# Side-chain replacements in a minibinder against a CGNR zinc finger protein

The target was a zinc finger CGNR domain-containing protein from Actinomycetes.

Target sequence: MRQPGDRAPAPGPLALVQDLLNTVDIEAGRDRLRTIAELTAFAAAHGATGLSFTDSDVTETRRFREALRDACRGHTGNEVPSASAAALRYTLATSPLLLTIDATGAARAVPATGLGGSAALIAEVAAAILNAATAGTWPRLKACAAHRCQWVYYDHSPAGRGRWCTMSVCGSRAKMRVYRAGRSVGPSAG

Starting binder sequence: MKKGKAKSLTVKKSGNTATVTLESEKYKFTTTVQQVAGDPNLFKGYDSEQDILIYVKIKEDGSAKVKLFTADEAVEFTFKAKQ

All structures were computed models of the binder with its target, and all binding outcomes were predictions drawn from them, not measurements.

## Candidate 1: Lys26→Glu and Tyr55→Phe

Lys26→Glu with Tyr55→Phe weakened predicted binding, so the starting design remained the parent sequence, the best so far. Binder Lys26 had no stable target contact, whereas binder Tyr55 had hydrogen-bonded to target Glu60 and rested against target Tyr90 and Thr94. Phenylalanine lacks the hydroxyl for that bond, but the candidate could not be placed reliably, leaving the cause uncertain.

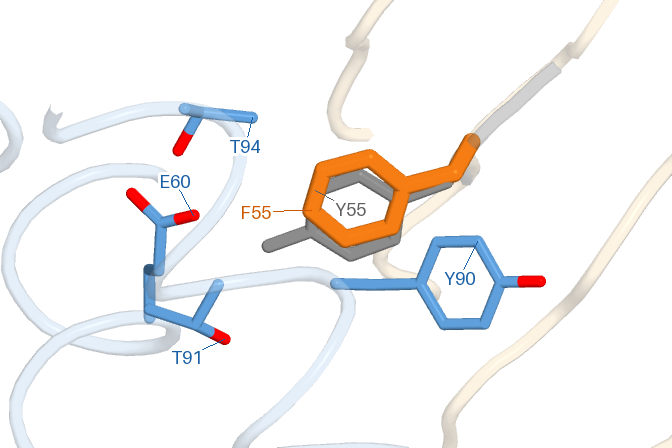
Tyr55→Phe overlaid on the parent pose, with the old side chain gray, the new one orange, and target Glu60, Tyr90 and Thr94 blue. The close-ups each come from a single predicted structure, whose polar contacts are dashed; the text goes by what most predictions agree on, which may be fewer bonds.

## Candidate 2: Phe69→Val and Thr70→Asp

Predicted affinity fell with Phe69→Val and Thr70→Asp. Binder Phe69 had covered target Ala86, Ala87 and Tyr90, while binder Thr70 only grazed target Arg63. No dependable pose emerged, but valine was probably too small to cover the same nonpolar patch.

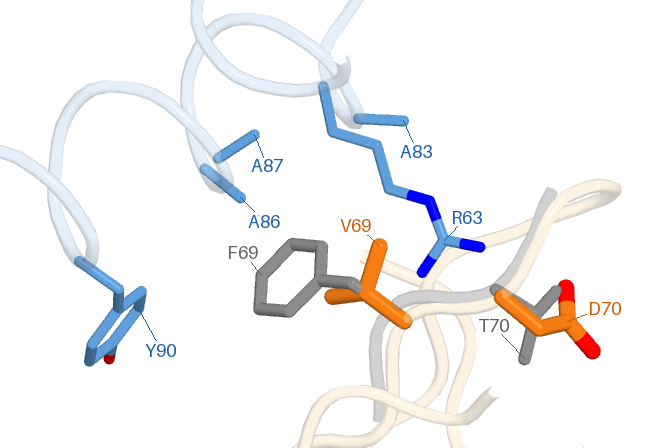
Phe69→Val and Thr70→Asp overlaid on the parent pose, with target Arg63, Ala86, Ala87 and Tyr90.

## Candidate 3: Tyr55→Phe and Lys67→Trp

Combining Tyr55→Phe with Lys67→Trp left computed binding essentially unchanged, and the parent sequence was kept. Both new rings lay against target Tyr90, but the old side chains' hydrogen bonds to target Glu60 and Tyr90 disappeared. Nonpolar contact may have offset those losses.

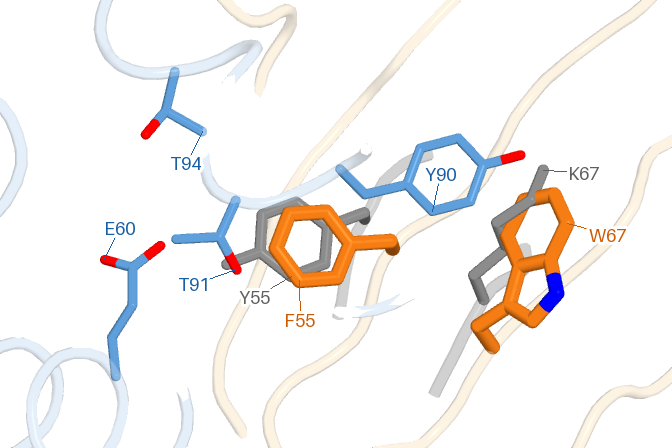
Tyr55→Phe and Lys67→Trp with target Glu60, Tyr90, Thr91 and Thr94.

## Candidate 4: Tyr46→Gln and Asp51→Tyr

The pair Tyr46→Gln and Asp51→Tyr was computed to be unfavorable. Binder Tyr46 had lain across target Asp55, Ser56 and Thr59, and binder Asp51 had formed a salt bridge with target Arg63. Removing that ring and charge plausibly loosened the hold on this helix, although the new pose was uncertain.

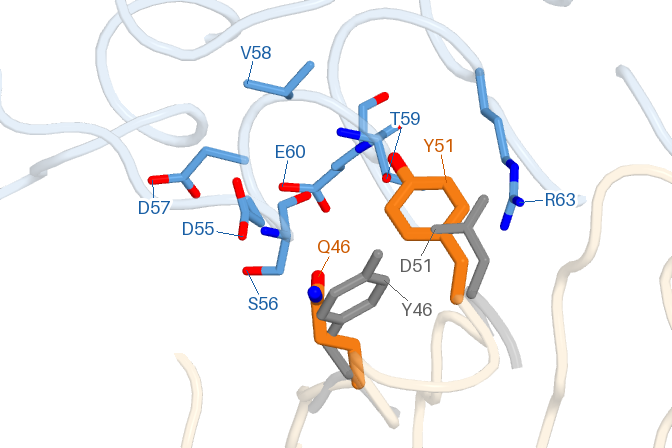
Tyr46→Gln and Asp51→Tyr overlaid on the parent pose, with target Asp55, Ser56, Thr59 and Arg63.

## Candidate 5: Tyr55→Phe and Lys67→Pro

With Tyr55→Phe and Lys67→Pro, predicted affinity rose sharply, and both entered the parent sequence. The new residues, on adjacent strands, met target Tyr90, as binder Leu42 now did, while binder Met1 reached target Ala86. Only position 67 differed from candidate 3, so proline outperformed tryptophan in this setting. Proline often disrupts strands, but here its compact ring may have let the sheet settle around the target tyrosine.

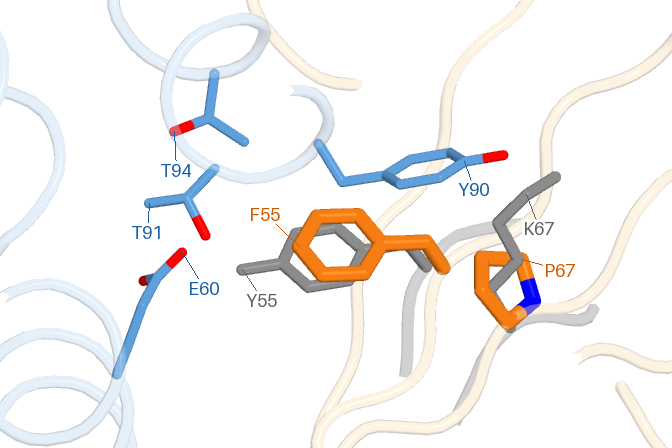
Tyr55→Phe and Lys67→Pro with target Glu60, Tyr90, Thr91 and Thr94.

## Candidate 6: Lys44→Gln and Asp51→Asn

Computed binding went down steeply after Lys44→Gln and Asp51→Asn. Binder Lys44 and Asp51 had formed salt bridges with target Glu60 and Arg63, respectively. Neutral amides can hydrogen-bond but cannot pair charges, which may explain why no convincing complex was found.

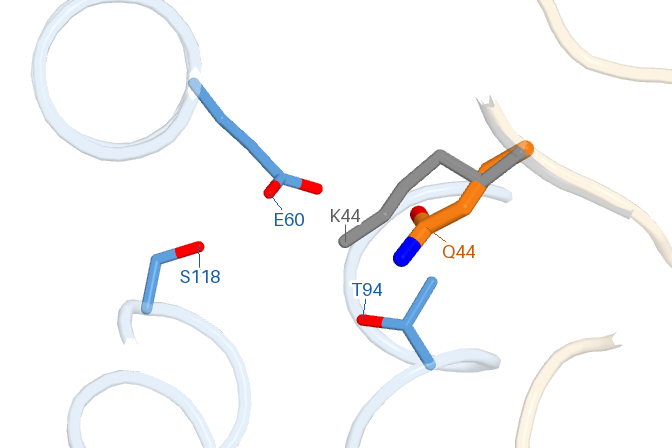
Lys44→Gln overlaid on the parent pose, with target Glu60 and Thr94.

## Candidate 7: Leu42→Tyr and Phe69→Leu

Leu42→Tyr and Phe69→Leu made predicted binding much weaker. At binder position 42, nonpolar contact with target Tyr90 gave way to a hydrogen bond to its backbone. Binder Leu69 kept target Ala87 but missed Ala86 and Tyr90. The new bond apparently could not make up for the lost packing.

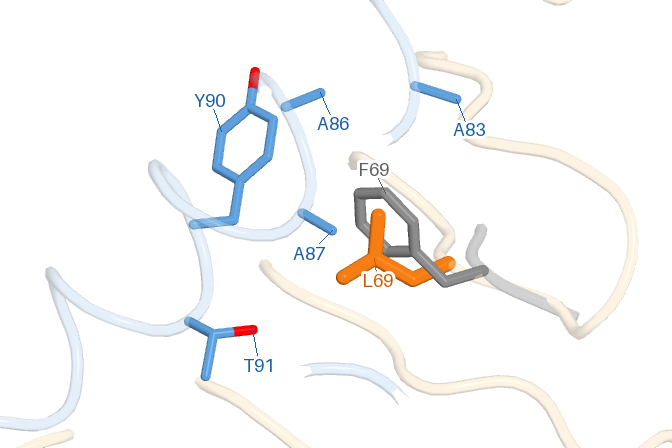
Phe69→Leu with target Ala86, Ala87 and Tyr90.

## Candidate 8: Met1→Glu and Phe69→Ile

A large fall in predicted affinity followed Met1→Glu and Phe69→Ile. Binder Glu1 gained a salt bridge to target Arg89 and a hydrogen bond to target Tyr90, but gave up methionine's contacts with target Ser82 and Ala86. Binder Ile69 also missed that alanine, so uncovering it may have contributed.

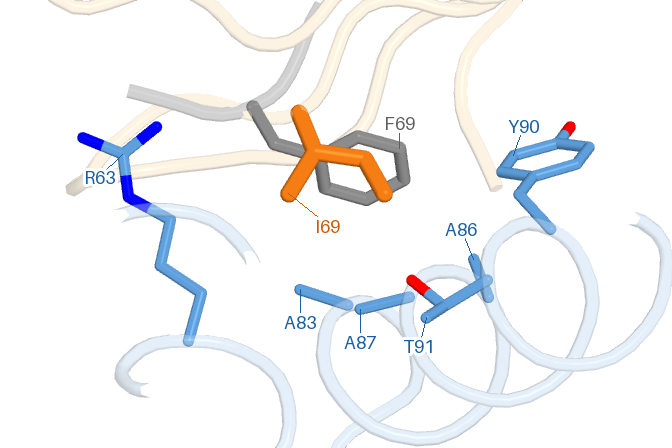
Phe69→Ile with target Arg63, Ala86, Ala87 and Tyr90.

## Candidate 9: Gln50→Leu and Pro67→Trp

Together, Gln50→Leu and Pro67→Trp were computed to be strongly unfavorable. Binder Gln50, in a loop, had no persistent target partner, whereas binder Pro67 had sat against target Tyr90. The new pose was unreliable, but the outcome agreed with proline's earlier advantage over bulky tryptophan.

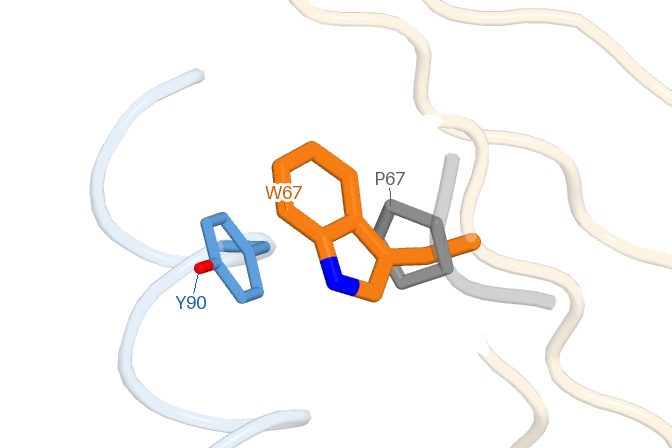
Pro67→Trp with target Tyr90.

## Candidate 10: Phe55→Leu and Phe69→Ile

Predicted binding was far weaker with Phe55→Leu and Phe69→Ile. Both binder rings had touched target Tyr90, and the candidate had no well-defined placement. Since the replacements were still hydrophobic, ring size or shape probably mattered.

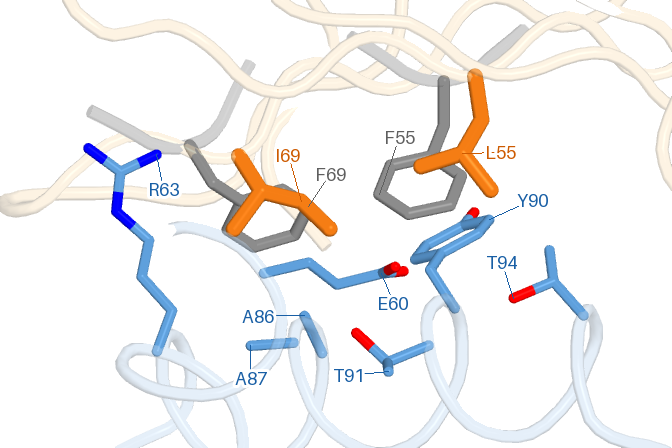
Phe55→Leu and Phe69→Ile with target Ala86, Ala87, Tyr90 and Thr94.

## Candidate 11: Lys2→Glu and Asp39→Arg

Computed binding went up with Lys2→Glu and Asp39→Arg, and both loop replacements were carried forward. Binder Glu2 made no lasting target contact, and binder Arg39 merely brushed target Ala93. The contacts did not explain the gain.

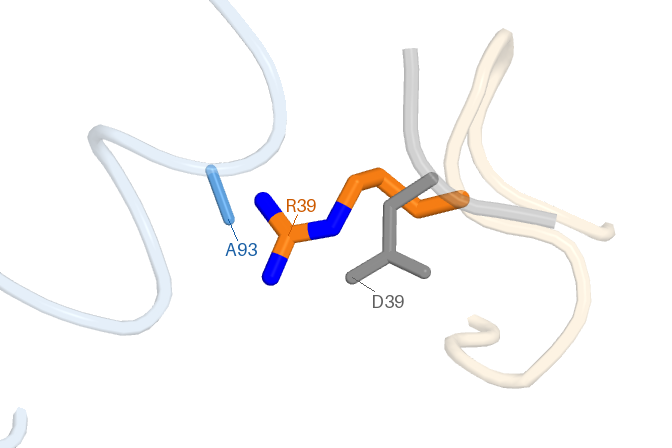
Asp39→Arg with target Ala93.

## Candidate 12: Tyr46→His and Leu53→Gln

Tyr46→His with Leu53→Gln greatly lowered predicted affinity. Binder His46 still touched target Ser56, and binder Gln53 hydrogen-bonded to target Glu60, but both positions lost their packing against target Thr59. Binder Phe69 also lost a backbone hydrogen bond with target Arg63. The more polar pair seemed to cover this helix poorly.

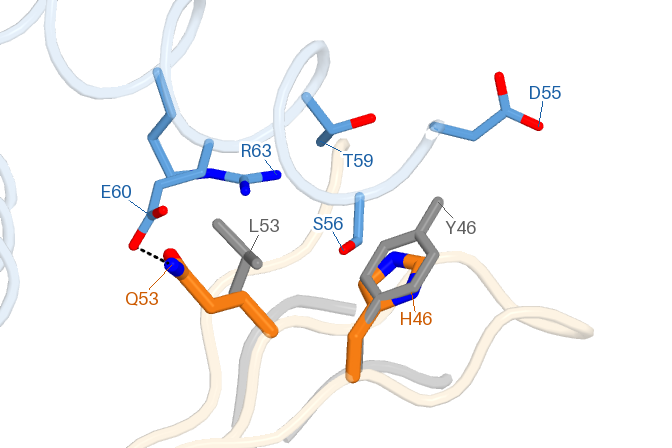
Tyr46→His and Leu53→Gln with target Ser56, Thr59, Glu60 and Arg63.

## Candidate 13: Arg39→Gln and Asp51→Ser

After Arg39→Gln and Asp51→Ser, computed binding went down. Binder Gln39 gained a hydrogen bond to the backbone of target Ala93. Binder Ser51, however, lacked aspartate's hydrogen bond to target Thr59 and salt bridge with target Arg63, losses that may have outweighed the gain.

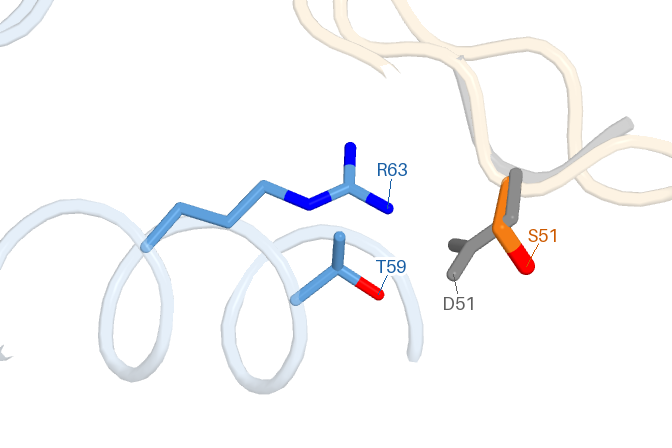
Asp51→Ser with target Thr59 and Arg63.

## Candidate 14: Phe69→Val and Glu76→Met

Phe69→Val and Glu76→Met were computed to be highly unfavorable. Binder Val69 reached target Ala87 but not Ala86 or Tyr90. Binder Met76 and Met1 now leaned on that tyrosine while binder Leu42 left it, suggesting that flexible methionines were poor substitutes for the original packing.

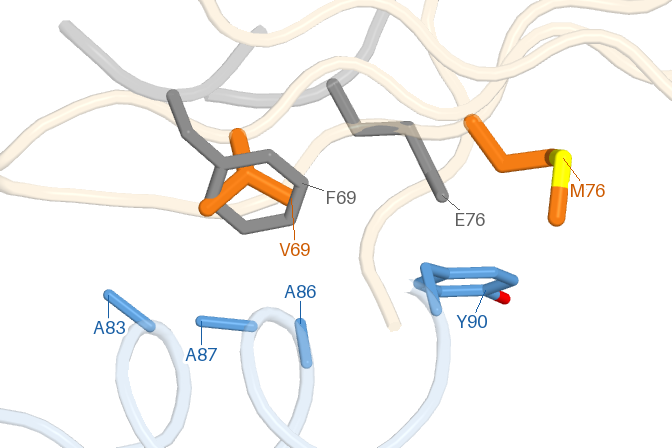
Phe69→Val and Glu76→Met with target Ala86, Ala87 and Tyr90.

## Candidate 15: Leu42→Val and Ile52→Trp

Predicted affinity dropped sharply with Leu42→Val and Ile52→Trp. Binder Leu42 had contacted target Tyr90, while binder Ile52 scarcely met target Arg63. Valine may have been too short, or tryptophan may have disturbed the fold, but no trustworthy pose was available to decide.

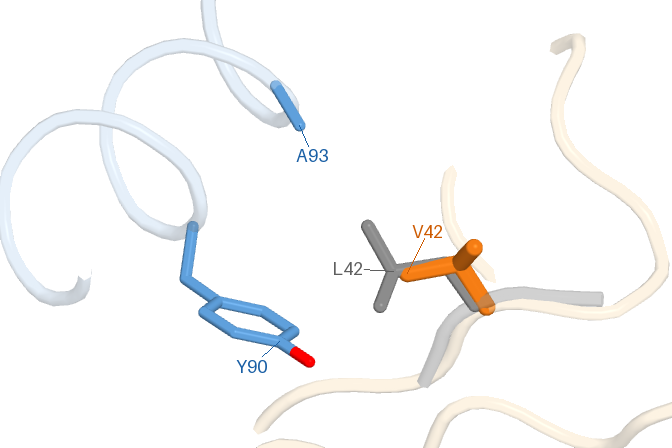
Leu42→Val overlaid on the parent pose, with target Tyr90 and Ala93.

## Candidate 16: Lys57→Glu and Ala74→Gly

Lys57→Glu and Ala74→Gly strengthened predicted binding and joined the parent sequence. Binder Lys57 had only skimmed target Tyr90; glutamate lay against it, hydrogen-bonded to it and formed a salt bridge with target Arg89. These gains plausibly outweighed the lost contact between binder position 74 and target Ala83, and the lost bonds between binder Asp51 and target Arg63. Neither replacement was tested alone.

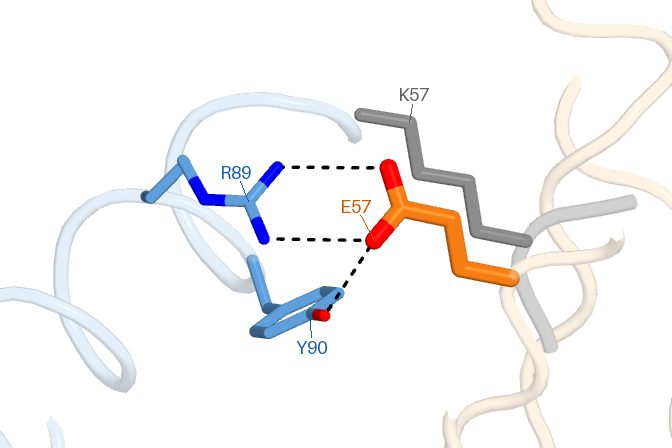
Lys57→Glu with target Arg89 and Tyr90.

## Candidate 17: Val36→Asp and Asp72→Gln

With Val36→Asp and Asp72→Gln, predicted binding became much weaker. Binder Asp36 still touched target Thr94, possibly at the cost of partly burying a charge. In another loop, binder Gln72 lacked aspartate's backbone hydrogen bond with target Arg63, and neighboring binder Ala71 left target Arg62.

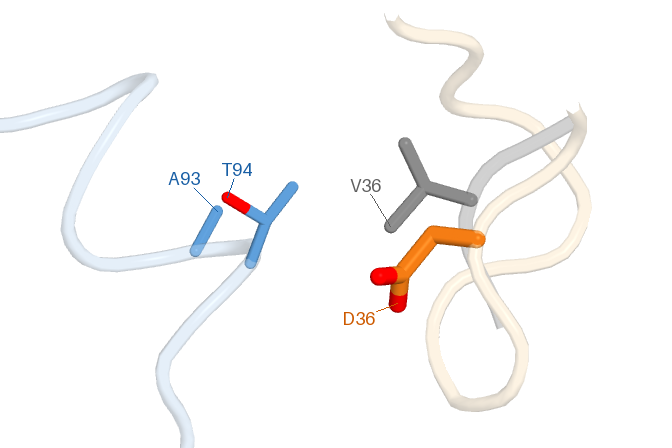
Val36→Asp with target Ala93 and Thr94.

## The final design and the target's preferences

Candidate 16 was the best overall, with far stronger predicted binding than the starting design. It carried Lys2→Glu, Asp39→Arg, Tyr55→Phe, Lys57→Glu, Lys67→Pro and Ala74→Gly.

Final binder sequence: MEKGKAKSLTVKKSGNTATVTLESEKYKFTTTVQQVAGRPNLFKGYDSEQDILIFVEIKEDGSAKVPLFTADEGVEFTFKAKQ

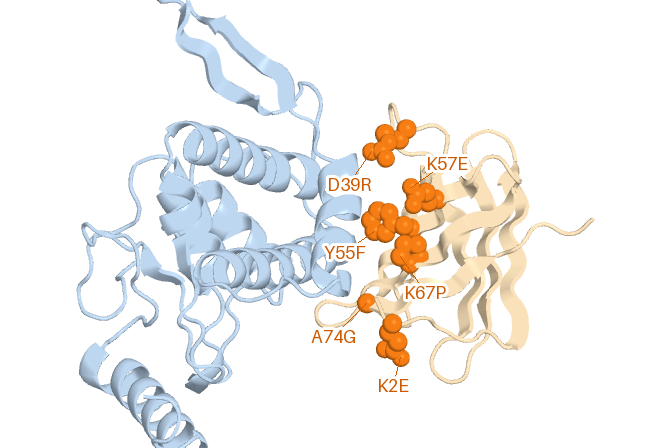
The final complex, with the target pale blue, the binder pale orange and side chains differing from the start as orange spheres.

The predictions favored surrounding target Tyr90 with well-fitted nonpolar binder residues: leucine at 42, phenylalanine at 55, compact proline at 67, and phenylalanine at 69, which also covered target Ala86 and Ala87. At the edge of this patch, they favored designs with binder Glu57 paired with target Arg89, binder Met1 against target Ala86, and binder Val36 against target Thr94.

Along the target helix from Asp55 to Arg63, the favored binder used aromatic Tyr46 and aliphatic Leu53 for packing and positive Lys44 opposite target Glu60. Binder Asp51 hydrogen-bonded to target Thr59, and binder Asp72 made a backbone hydrogen bond with target Arg63.

The predictions argued against aliphatic substitutes for binder Phe69, tryptophan in place of binder Pro67, neutralizing binder Lys44 and Asp51 together, and trading established packing for isolated hydrogen bonds. Because replacements came in pairs, most of these single-position preferences remained inferences.